Client: The target is a bacterial dienelactone hydrolase domain-containing protein.

Target sequence: MHTQYLDYTDGDVTCHAYVAHEDTRGARRPCVLISHSWAGQSDAERAKAEEFARMGYVGIAIDVYGKGIRGSHSTDNSALMAPFMADRAMLRRRMLAAVETARALPMVDPGRIAAIGFCFGGLCVLDLARSGTTDVKGVVSIHGLFGPPRLGEQAPIAAKVLLLHGWDDPMAPPQDVLSISQELTAAKADWQLHAYGHAMHAFTHAGAAAPERGLLYNAGAARRAWTATRNFLEEVFA

Starting nanobody sequence: DVQLQESGGGLVQAGGSLRLSCAASGSNGIFFSMGWWRQAPGKEREFVARIGFFGRIKLADSVKGRFTISIDSAENTLALQMNRLKPEDTAVYYCFALGDHEYWGQGTQVTVSS

Structure prediction before any mutation:
């Protein structure tokens, strides 16, 4: 397995990605971008990139916050995330910069790129799809937020969209689930929603243990979400 | 749309106390964090207090030991208890919530007389 860190830019901001792939023997491979939670790029996203590498993809743990800007899963990362929630246009540009970087890599097939994201990263990949880009074949939002970016008229969404949702997630209540479904329909997206009963926010994160705050790991829902993700990636890369 | 409404501002003598409240409407979900910022005349808006999604609290150094931030789960409201108020605490106090966007209240005036 080949692994490396890769710096890329969005305007004046340097971002620090982690790239993993097997020996391609000169062949270009499908690529999966992994957008981190509010904690920033961590060992979890880098390990997921390596899992995609073992599946024959190029796995890239991207960096939304910028090089050296990291929180942790045990801290309040609001100050790191807030600038992106205040400026969804900046978030869109940051995500598009990661896609352009991936398209330029010699081992990546630029016609077969997908993105997945967890929590905050789920919103990030939704915003990537909302940009109308044709450079991404599909996005998977995993226990993510759904709120629209409010950037004017919505372009048709070309990427296929998979939403993996914990039904008891207080960060995305049932009204938000209805709203995102209506939004994606109006945007002409090919979309799917999988709702997992009794699952809360962060249900794929093994360290999530604050049910009184609506965060709880759910091993069954996590297994189902991963199976759905693998099947979706096979579909969008076919 | 989310709307934040502050209440509880007013005029108080130095050494006194006030309790601010902030009610959120237009959302059935919870926020990543909620808090208070303030702006004195001729100054930039400054951080006062925050309570995060995991219940972690941060207070500005200038208010530690005097102010307490809390969420009233029965009323689903954010509160700021301000004790031992000083004239330099005079400002418009804004409620803030972080969700899919940044949300700000209209502000409530707190005036501390000597």
């Amino acid at each position: 397995m080949h692994t490396q860190y890769l710096d890329y830019t969005d305007g004046d901001v340097t971002c620090h990605a982690y790239v993993a792939h097997e020996d391609t023997r000169g062949a270009r491979r499908p690529c999966v971008l992994i957008s981190h939670s509010w904690a920033g790029q961590s060992d979890a996203e880098r390990a997921k990139a390596e899992e995609f590498a073992r599946m024959g993809y190029v796995g890239i743990a991207i960096d939304v916050y910028g090089k050296g800007i990291r929180g942790s899963h045990s801290t309040d990362n609001s100050a790191l995330m807030a600038p992106f929630m205040a400026d969804r246009a900046m978030l869109r540009r940051r995500m598009l910069a990661a896609v352009e970087t991936a398209r330029a890599l010699p081992m990546v097939d630029p016609g077969r790129i997908a993105a997945i994201g967890f929590c905050f990263g789920g919103l990030c990949v939704l915003d990537l799809a909302r940009s109308g880009t044709t450079d991404v074949k599909g996005v998977v939002s995993i226990h993510g937020l759904f709120g629209p970016p409010r950037l004017g008229e919505q372009a048709p969404i070309a990427a296929k969209v998979l939403l993996l949702h914990g039904w008891d997630d207080p960060m995305a209540p049932p009204q938000d689930v209805l709203s995102i479904s209506q939004e994606l329909t109006a945007a002409k997206a090919d979309w799917q929603l999988h709702a997992y009963g009794h699952a809360m926010h962060a249900f794929t994160h093994a360290g999530a243990a604050a049910p009184e705050r609506g965060l709880l790991y759910n091993a069954g829902a996590a297994r189902r979400a991963w199976t759905a993700t693998r099947n979706f990636l096979e579909e969008v890369f076919a | 749309d989310v709307q934040l409404q502050e209440s509880g501002g007013g005029l108080v003598q130095a050494g006194g106390s006030l309790r601010l409240s902030c009610a959120a409407s237009g959302s059935n979900g919870i926020f990543f964090s909620m808090g208070w910022w303030r702006q004195a005349p001729g100054k930039e808006r400054e951080f006062v207090a925050r309570i995060g999604f995991f219940g972690r609290i941060k207070l500005a150094d200038s208010v530690k030991g005097r102010f307490t931030i809390s969420i009233d789960s029965a009323e689903n409201t954010l509160a700021l208890q301000m004790n031992r108020l000083k004239p330099e605490d005079t400002a418009v106090y804004y409620c803030f919530a972080l969700g899919d966007h940044e949300y700000w209240g209209q502000g409530t005036q707190v005036t501390v007389s000597s």

Consultant: All structures and binding outcomes here are computed predictions, not measurements.

Client: What does G52->R, in the binder's CDR2, do?

Consultant: Predicted affinity decreases. G52 only grazes target D76, and the arginine variant has no reliable pose. Despite the attractive opposite charge, there may be too little room for such a long side chain. The starting design remains the template, the best version so far, on which each step builds.

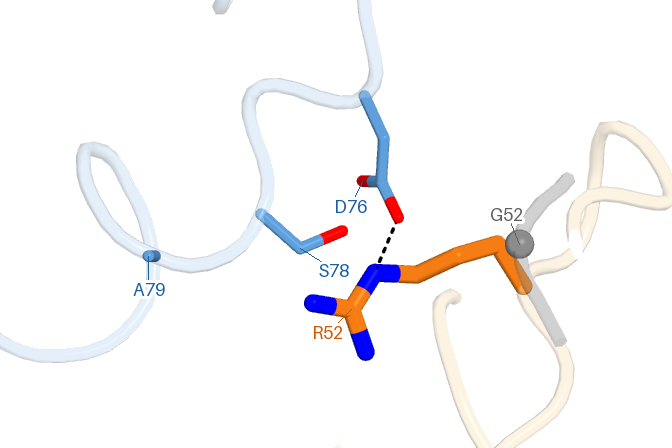
G52->R near target D76, S78 and A79, with the old side chain in gray, the new one in orange and target residues in blue. Here and below, any dashes link polar atoms that lie close in one sampled model; a bond that most other predictions lack is treated as absent in the text.

Client: How about F32->P + R50->Q, in CDR1 and CDR2?

Consultant: The modelled interaction gets weaker. Binder F32 sits in a hydrophobic pocket formed by target W38, M81, C119, L145 and M171, while binder R50 makes a salt bridge with target D76. The variant cannot be placed confidently. Proline removes the aromatic ring and glutamine removes the charge, so either could be responsible. Neither is kept.

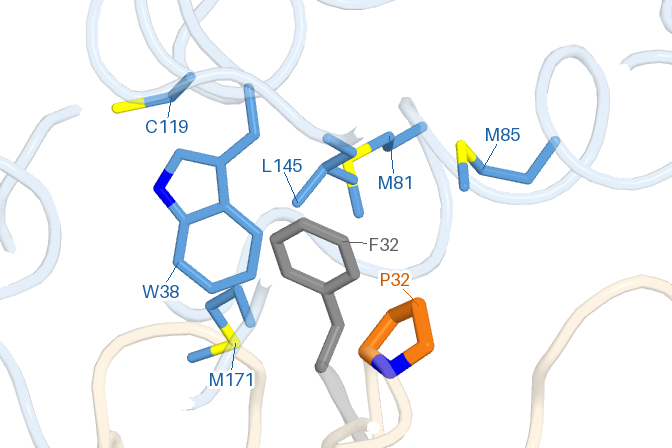
F32->P among target W38, M81, C119, L145 and M171.

Client: And Y103->K in CDR3?

Consultant: That variant is less likely to bind, by the model, so the template stays. Y103 makes only glancing contact with target R150. A lysine might be repelled by that arginine, but with no dependable pose, the contacts do not settle the cause.

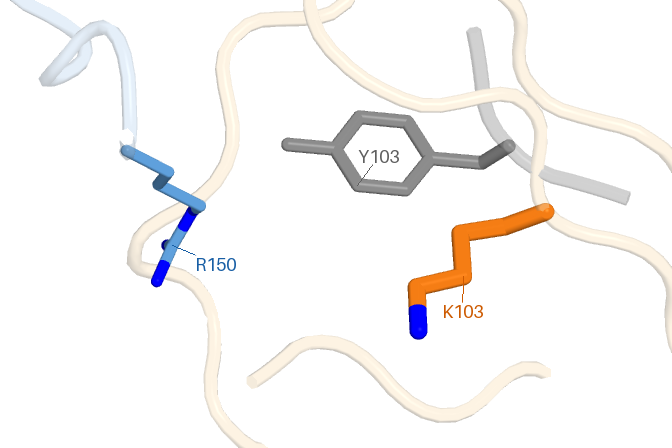
Y103->K beside target R150.

Client: What happens with D100->N, also in CDR3?

Consultant: Predicted affinity increases. D100 rests against target G147 and makes a backbone hydrogen bond to target R88. Asparagine keeps both contacts and adds a hydrogen bond to the backbone of G147. The likely advantage is that an amide can donate a hydrogen bond, which the similarly sized carboxylate cannot. Elsewhere, binder F53 gains a backbone hydrogen bond to target R213. This becomes the template.

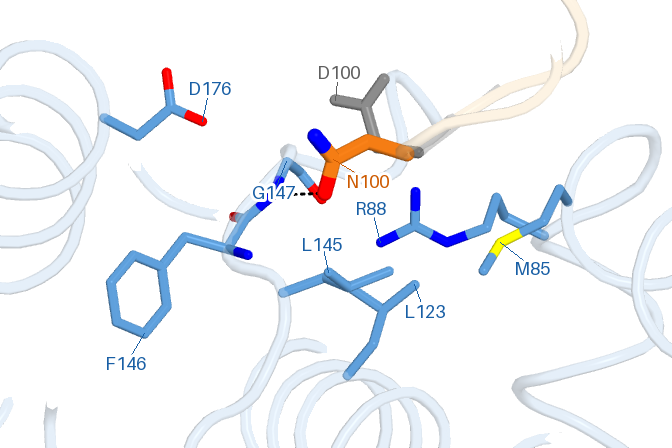
D100->N with target R88, L145, F146 and G147.

Client: The next step is F32->K + N100->S, in CDR1 and CDR3. How does it fare?

Consultant: The modelled interaction gets much weaker, and the pair is dropped. No trustworthy pose emerges. Lysine would bring a charge into the hydrophobic pocket that F32 fills, and serine may be too short to reproduce the bond from N100 to target G147. This step cannot separate those effects.

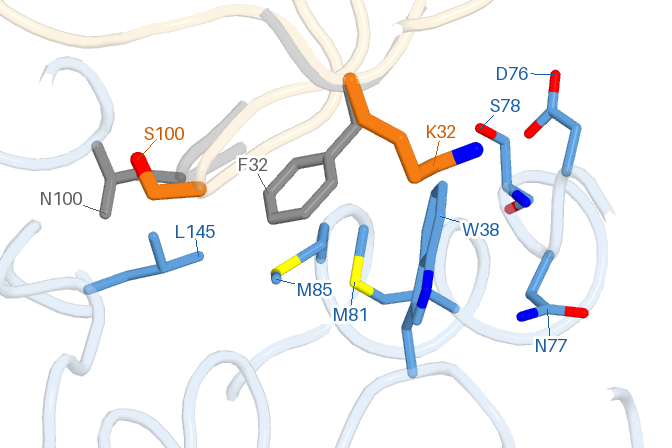
F32->K + N100->S laid onto the earlier design's pose, with target W38, M81, M85 and L145.

Client: What about L98->F in CDR3?

Consultant: Predicted affinity decreases sharply. L98 nestles against S78, M81, A82 and M85 on a helical stretch of the target. Phenylalanine is also hydrophobic, but its broad, rigid ring probably fits that surface less well than a branched leucine. The variant's placement is uncertain, and the template keeps leucine.

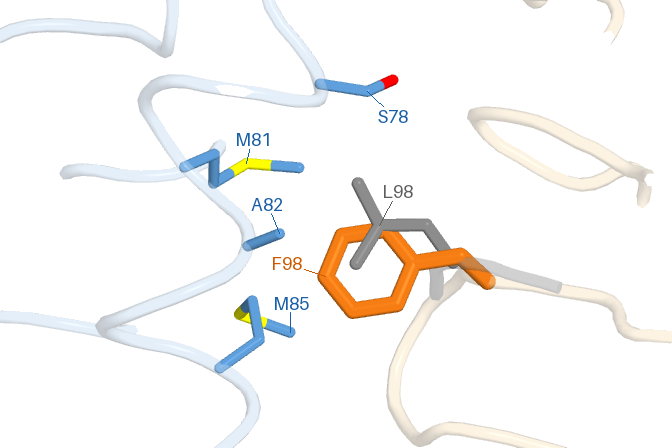
L98->F against target S78, M81, A82 and M85.

Client: How does S33->T + F53->S, in CDR1 and CDR2, turn out?

Consultant: By the model, it is far less likely to bind, so the template is unchanged. There, binder S33 only brushes target S78, whereas binder F53 lies against target W38, M171, R213 and L215, with its backbone bond to R213. Losing that aromatic packing is a plausible cause. However, the variant lacks a convincing pose, and threonine's extra methyl group could also contribute.

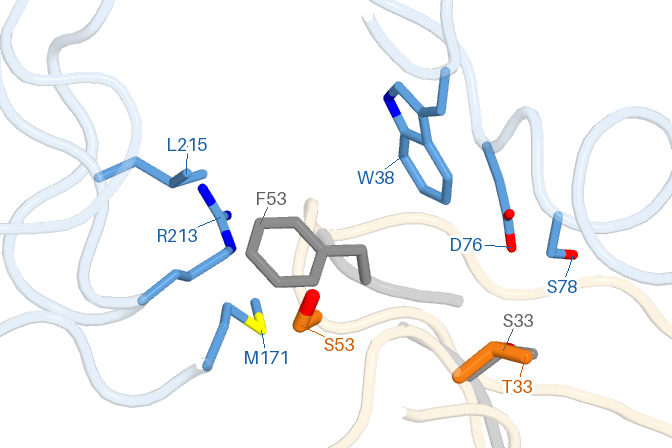
S33->T + F53->S with target W38, S78, M171, R213 and L215.

Client: And two CDR3 mutations together, L98->K + E102->P?

Consultant: There is a large decrease in predicted affinity, and both are discarded. In the template, L98 covers the target helix around M81 and M85, and E102 leans on target A86. The variant's geometry is unresolved. Lysine would put a charge on a mostly nonpolar patch, while proline could distort the binder's loop, and either might account for the loss.

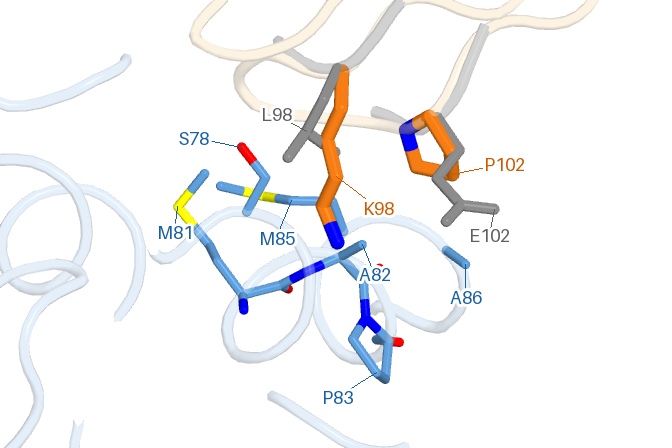
L98->K + E102->P laid onto the earlier design's pose, with target S78, M81, A82, M85 and A86.

Client: What does G52->S do in CDR2?

Consultant: The modelled interaction gets stronger. Serine packs against target D76, which glycine hardly reaches. Binder R50 also gains packing with target D76 and S78, and binder N100 with target L145, although binder F53 loses its backbone bond to target R213. Taken with the arginine result, this suggests a small gap that suits a short polar side chain. S52 joins N100 in the template.

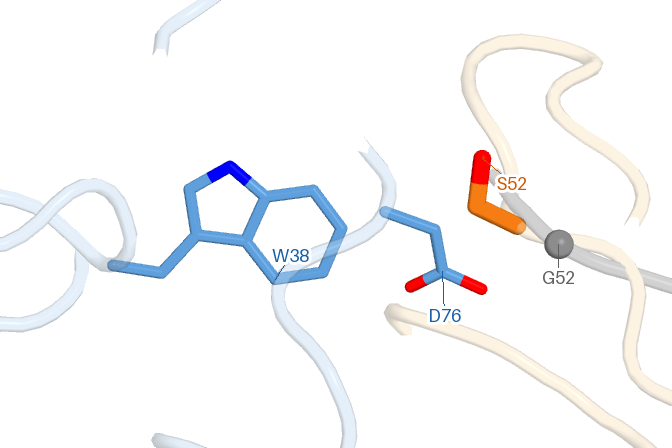
G52->S near target W38 and D76.

Client: How does the new template respond to N100->L in CDR3?

Consultant: It becomes much less likely to bind, according to the model. N100 contacts target L145 and G147, with hydrogen bonds to target R88 and the G147 backbone. Leucine is roughly the same size, but its side chain cannot hydrogen bond. Although there is no firm pose to inspect, the site appears to need polar chemistry as well as fit. Asparagine stays.

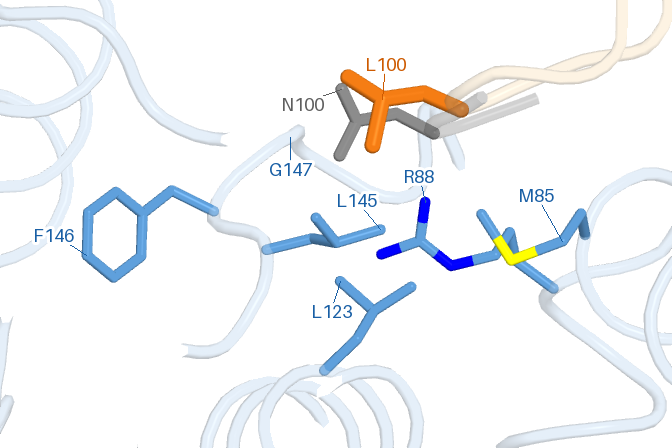
N100->L with target R88, L145, F146 and G147.

Client: What about F32->A in CDR1?

Consultant: Predicted affinity decreases steeply, and F32 is retained. The model cannot settle on a placement, but a lone methyl group would presumably leave the pocket between target W38, M81, C119, L145 and M171 largely empty. As a single mutation, this shows that position 32 matters to the prediction in its own right.

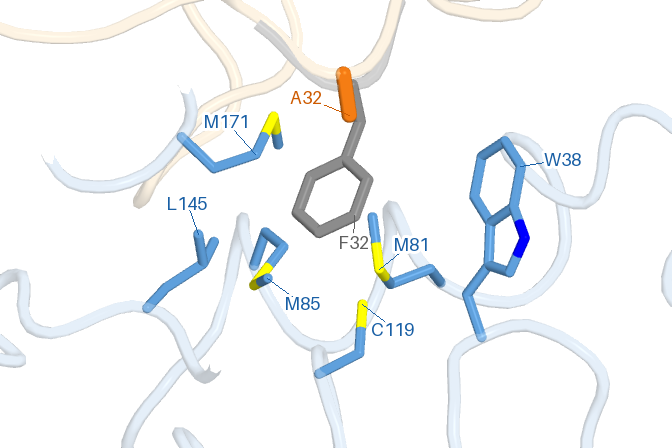
F32->A laid onto the earlier design's pose, among target W38, M81, C119, L145 and M171.

Client: And G55->L in CDR2?

Consultant: Predicted affinity is essentially unchanged. Glycine and leucine both merely skim target R213. Elsewhere, binder F53 regains its backbone bond to R213, while binder N28 loses a hydrogen bond to target D176. The added hydrophobic bulk seems to find little to pack against, and the template keeps glycine.

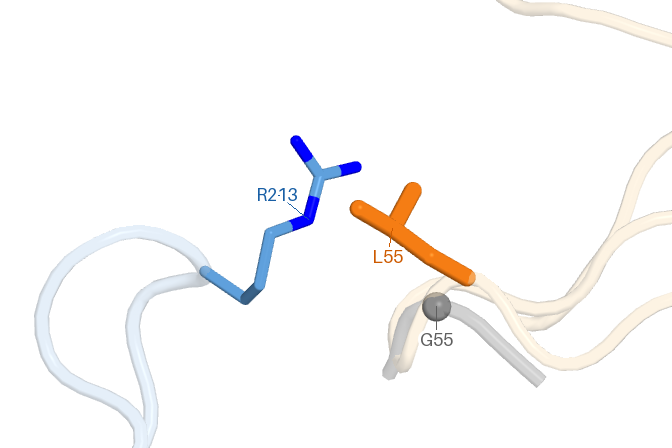
G55->L beside target R213.

Client: What comes of I30->Y + S33->H, both in CDR1?

Consultant: The modelled interaction gets far weaker, so neither carries forward. Binder I30 lies on target P170 and M171 and makes a backbone-to-backbone hydrogen bond with P170. In this template, binder S33 hydrogen bonds to target S78. Both mutations introduce rings that could crowd these close contacts, but without a credible pose or a single mutant, neither can be singled out.

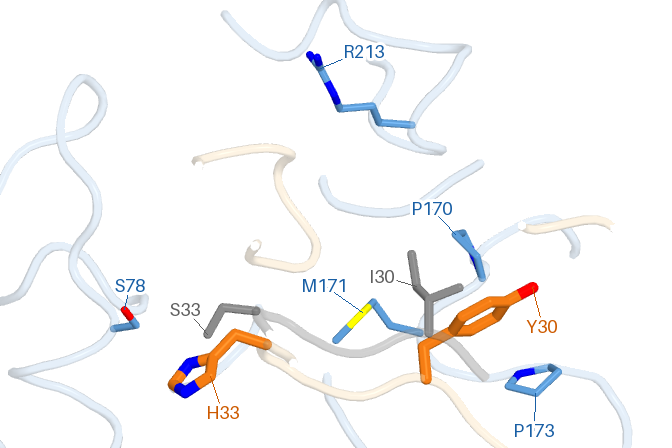
I30->Y + S33->H with target S78, P170, M171 and P173.

Client: How about F54->L + H101->Y, in CDR2 and CDR3?

Consultant: Predicted affinity increases greatly. Binder H101 touches target P149 and R150 and hydrogen bonds to the backbone of target P148. Tyrosine keeps that bond, lies along target G147, P148 and R150, and adds a hydrogen bond to R150.

Meanwhile, binder position 54 gives up its packing on target W38 and L215 and its backbone bond to target R213, with leucine only lightly touching target H73 and R213. The neighbouring binder F53 picks up a backbone bond to R213. Tyrosine's ring and hydroxyl plausibly suit the proline-rich target loop, but the gain belongs to the pair, since neither mutation appears alone. Both enter the template.

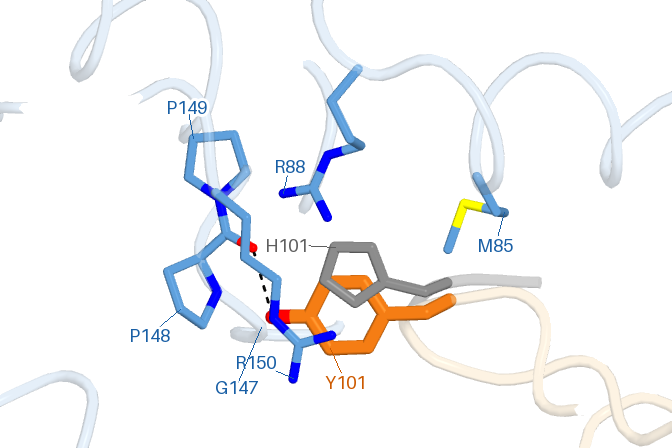
H101->Y alongside target G147, P148, P149 and R150.

Client: What is the effect of F32->R in CDR1?

Consultant: Binding becomes far less likely in the model, and the template stands. F32 still occupies the pocket lined by target W38, M81, C119, L145 and M171, while the arginine variant yields no reliable arrangement. Arginine has plenty of bulk, but burying its charge among those residues is probably costly.

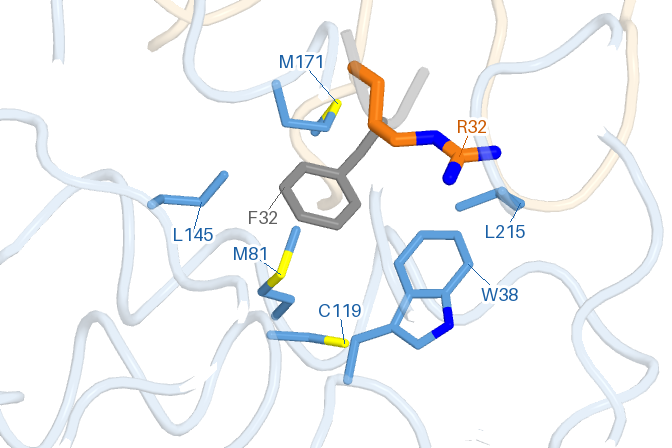
F32->R among target W38, M81, C119, L145 and M171.

Client: And L98->Y in CDR3?

Consultant: The modelled interaction gets much weaker. Tyrosine still meets target S78 and A82 but loses leucine's packing on target M81 and M85. Other contacts go too: the backbone bonds from binder F53 to target R213 and from binder N100 to target R88, and the packing of binder E102 on target A86. Together with the phenylalanine result, this suggests that an aromatic ring fits poorly here and shifts the wider interface. Leucine stays.

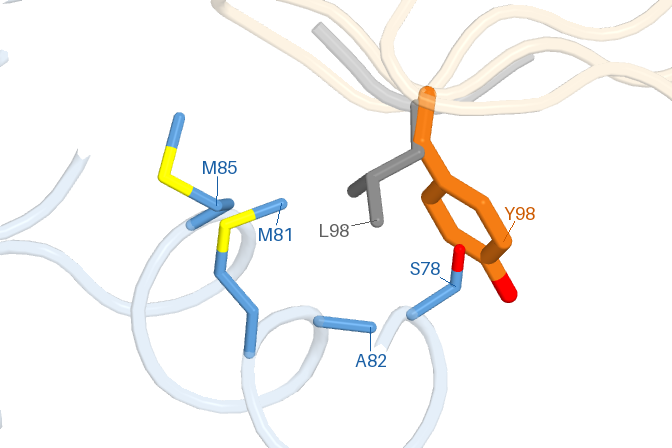
L98->Y against target S78, M81, A82 and M85.

Client: Which design is best overall?

Consultant: The one carrying G52->S + F54->L + D100->N + H101->Y. Its predicted affinity is far higher than the starting design's, and its interface is modelled with confidence.

Final sequence: DVQLQESGGGLVQAGGSLRLSCAASGSNGIFFSMGWWRQAPGKEREFVARISFLGRIKLADSVKGRFTISIDSAENTLALQMNRLKPEDTAVYYCFALGNYEYWGQGTQVTVSS

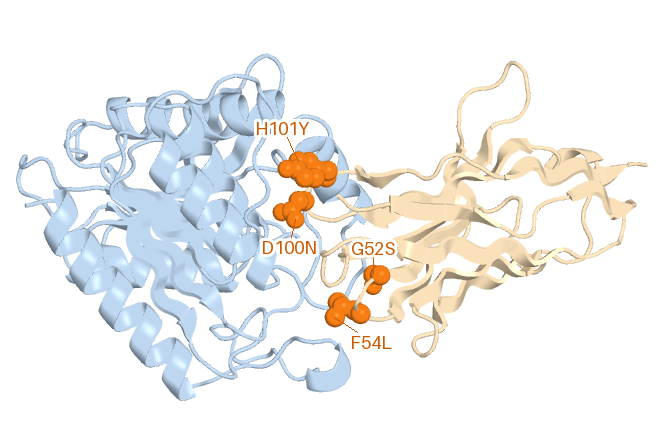
The whole final complex, with the target in pale blue, the binder in pale orange and side chains that differ from the start as orange spheres.

Client: So what does this target want from a binder?

Consultant: The predictions favor two well-fitted hydrophobic anchors on the binder: phenylalanine at 32 for the pocket around target W38 and L145, and leucine at 98 for the helix bearing target M81 and M85. Binder I30 and F53 add nonpolar packing around target M171, though their individual importance is not isolated.

Around those anchors, they favor closely matched polar contacts. Binder R50 and a small serine at 52 meet target D76, binder S33 bonds to target S78, and a neutral amide at 100 bonds to the backbone of target G147. Tyrosine at 101 engages target P148 and R150, and is favored in combination with leucine at 54.

The predictions argue against shrinking or charging binder position 32, aromatic rings at 98, arginine at 52, leucine or aspartate at 100, and lysine at 103. Extra bulk at 55 brings no predicted benefit.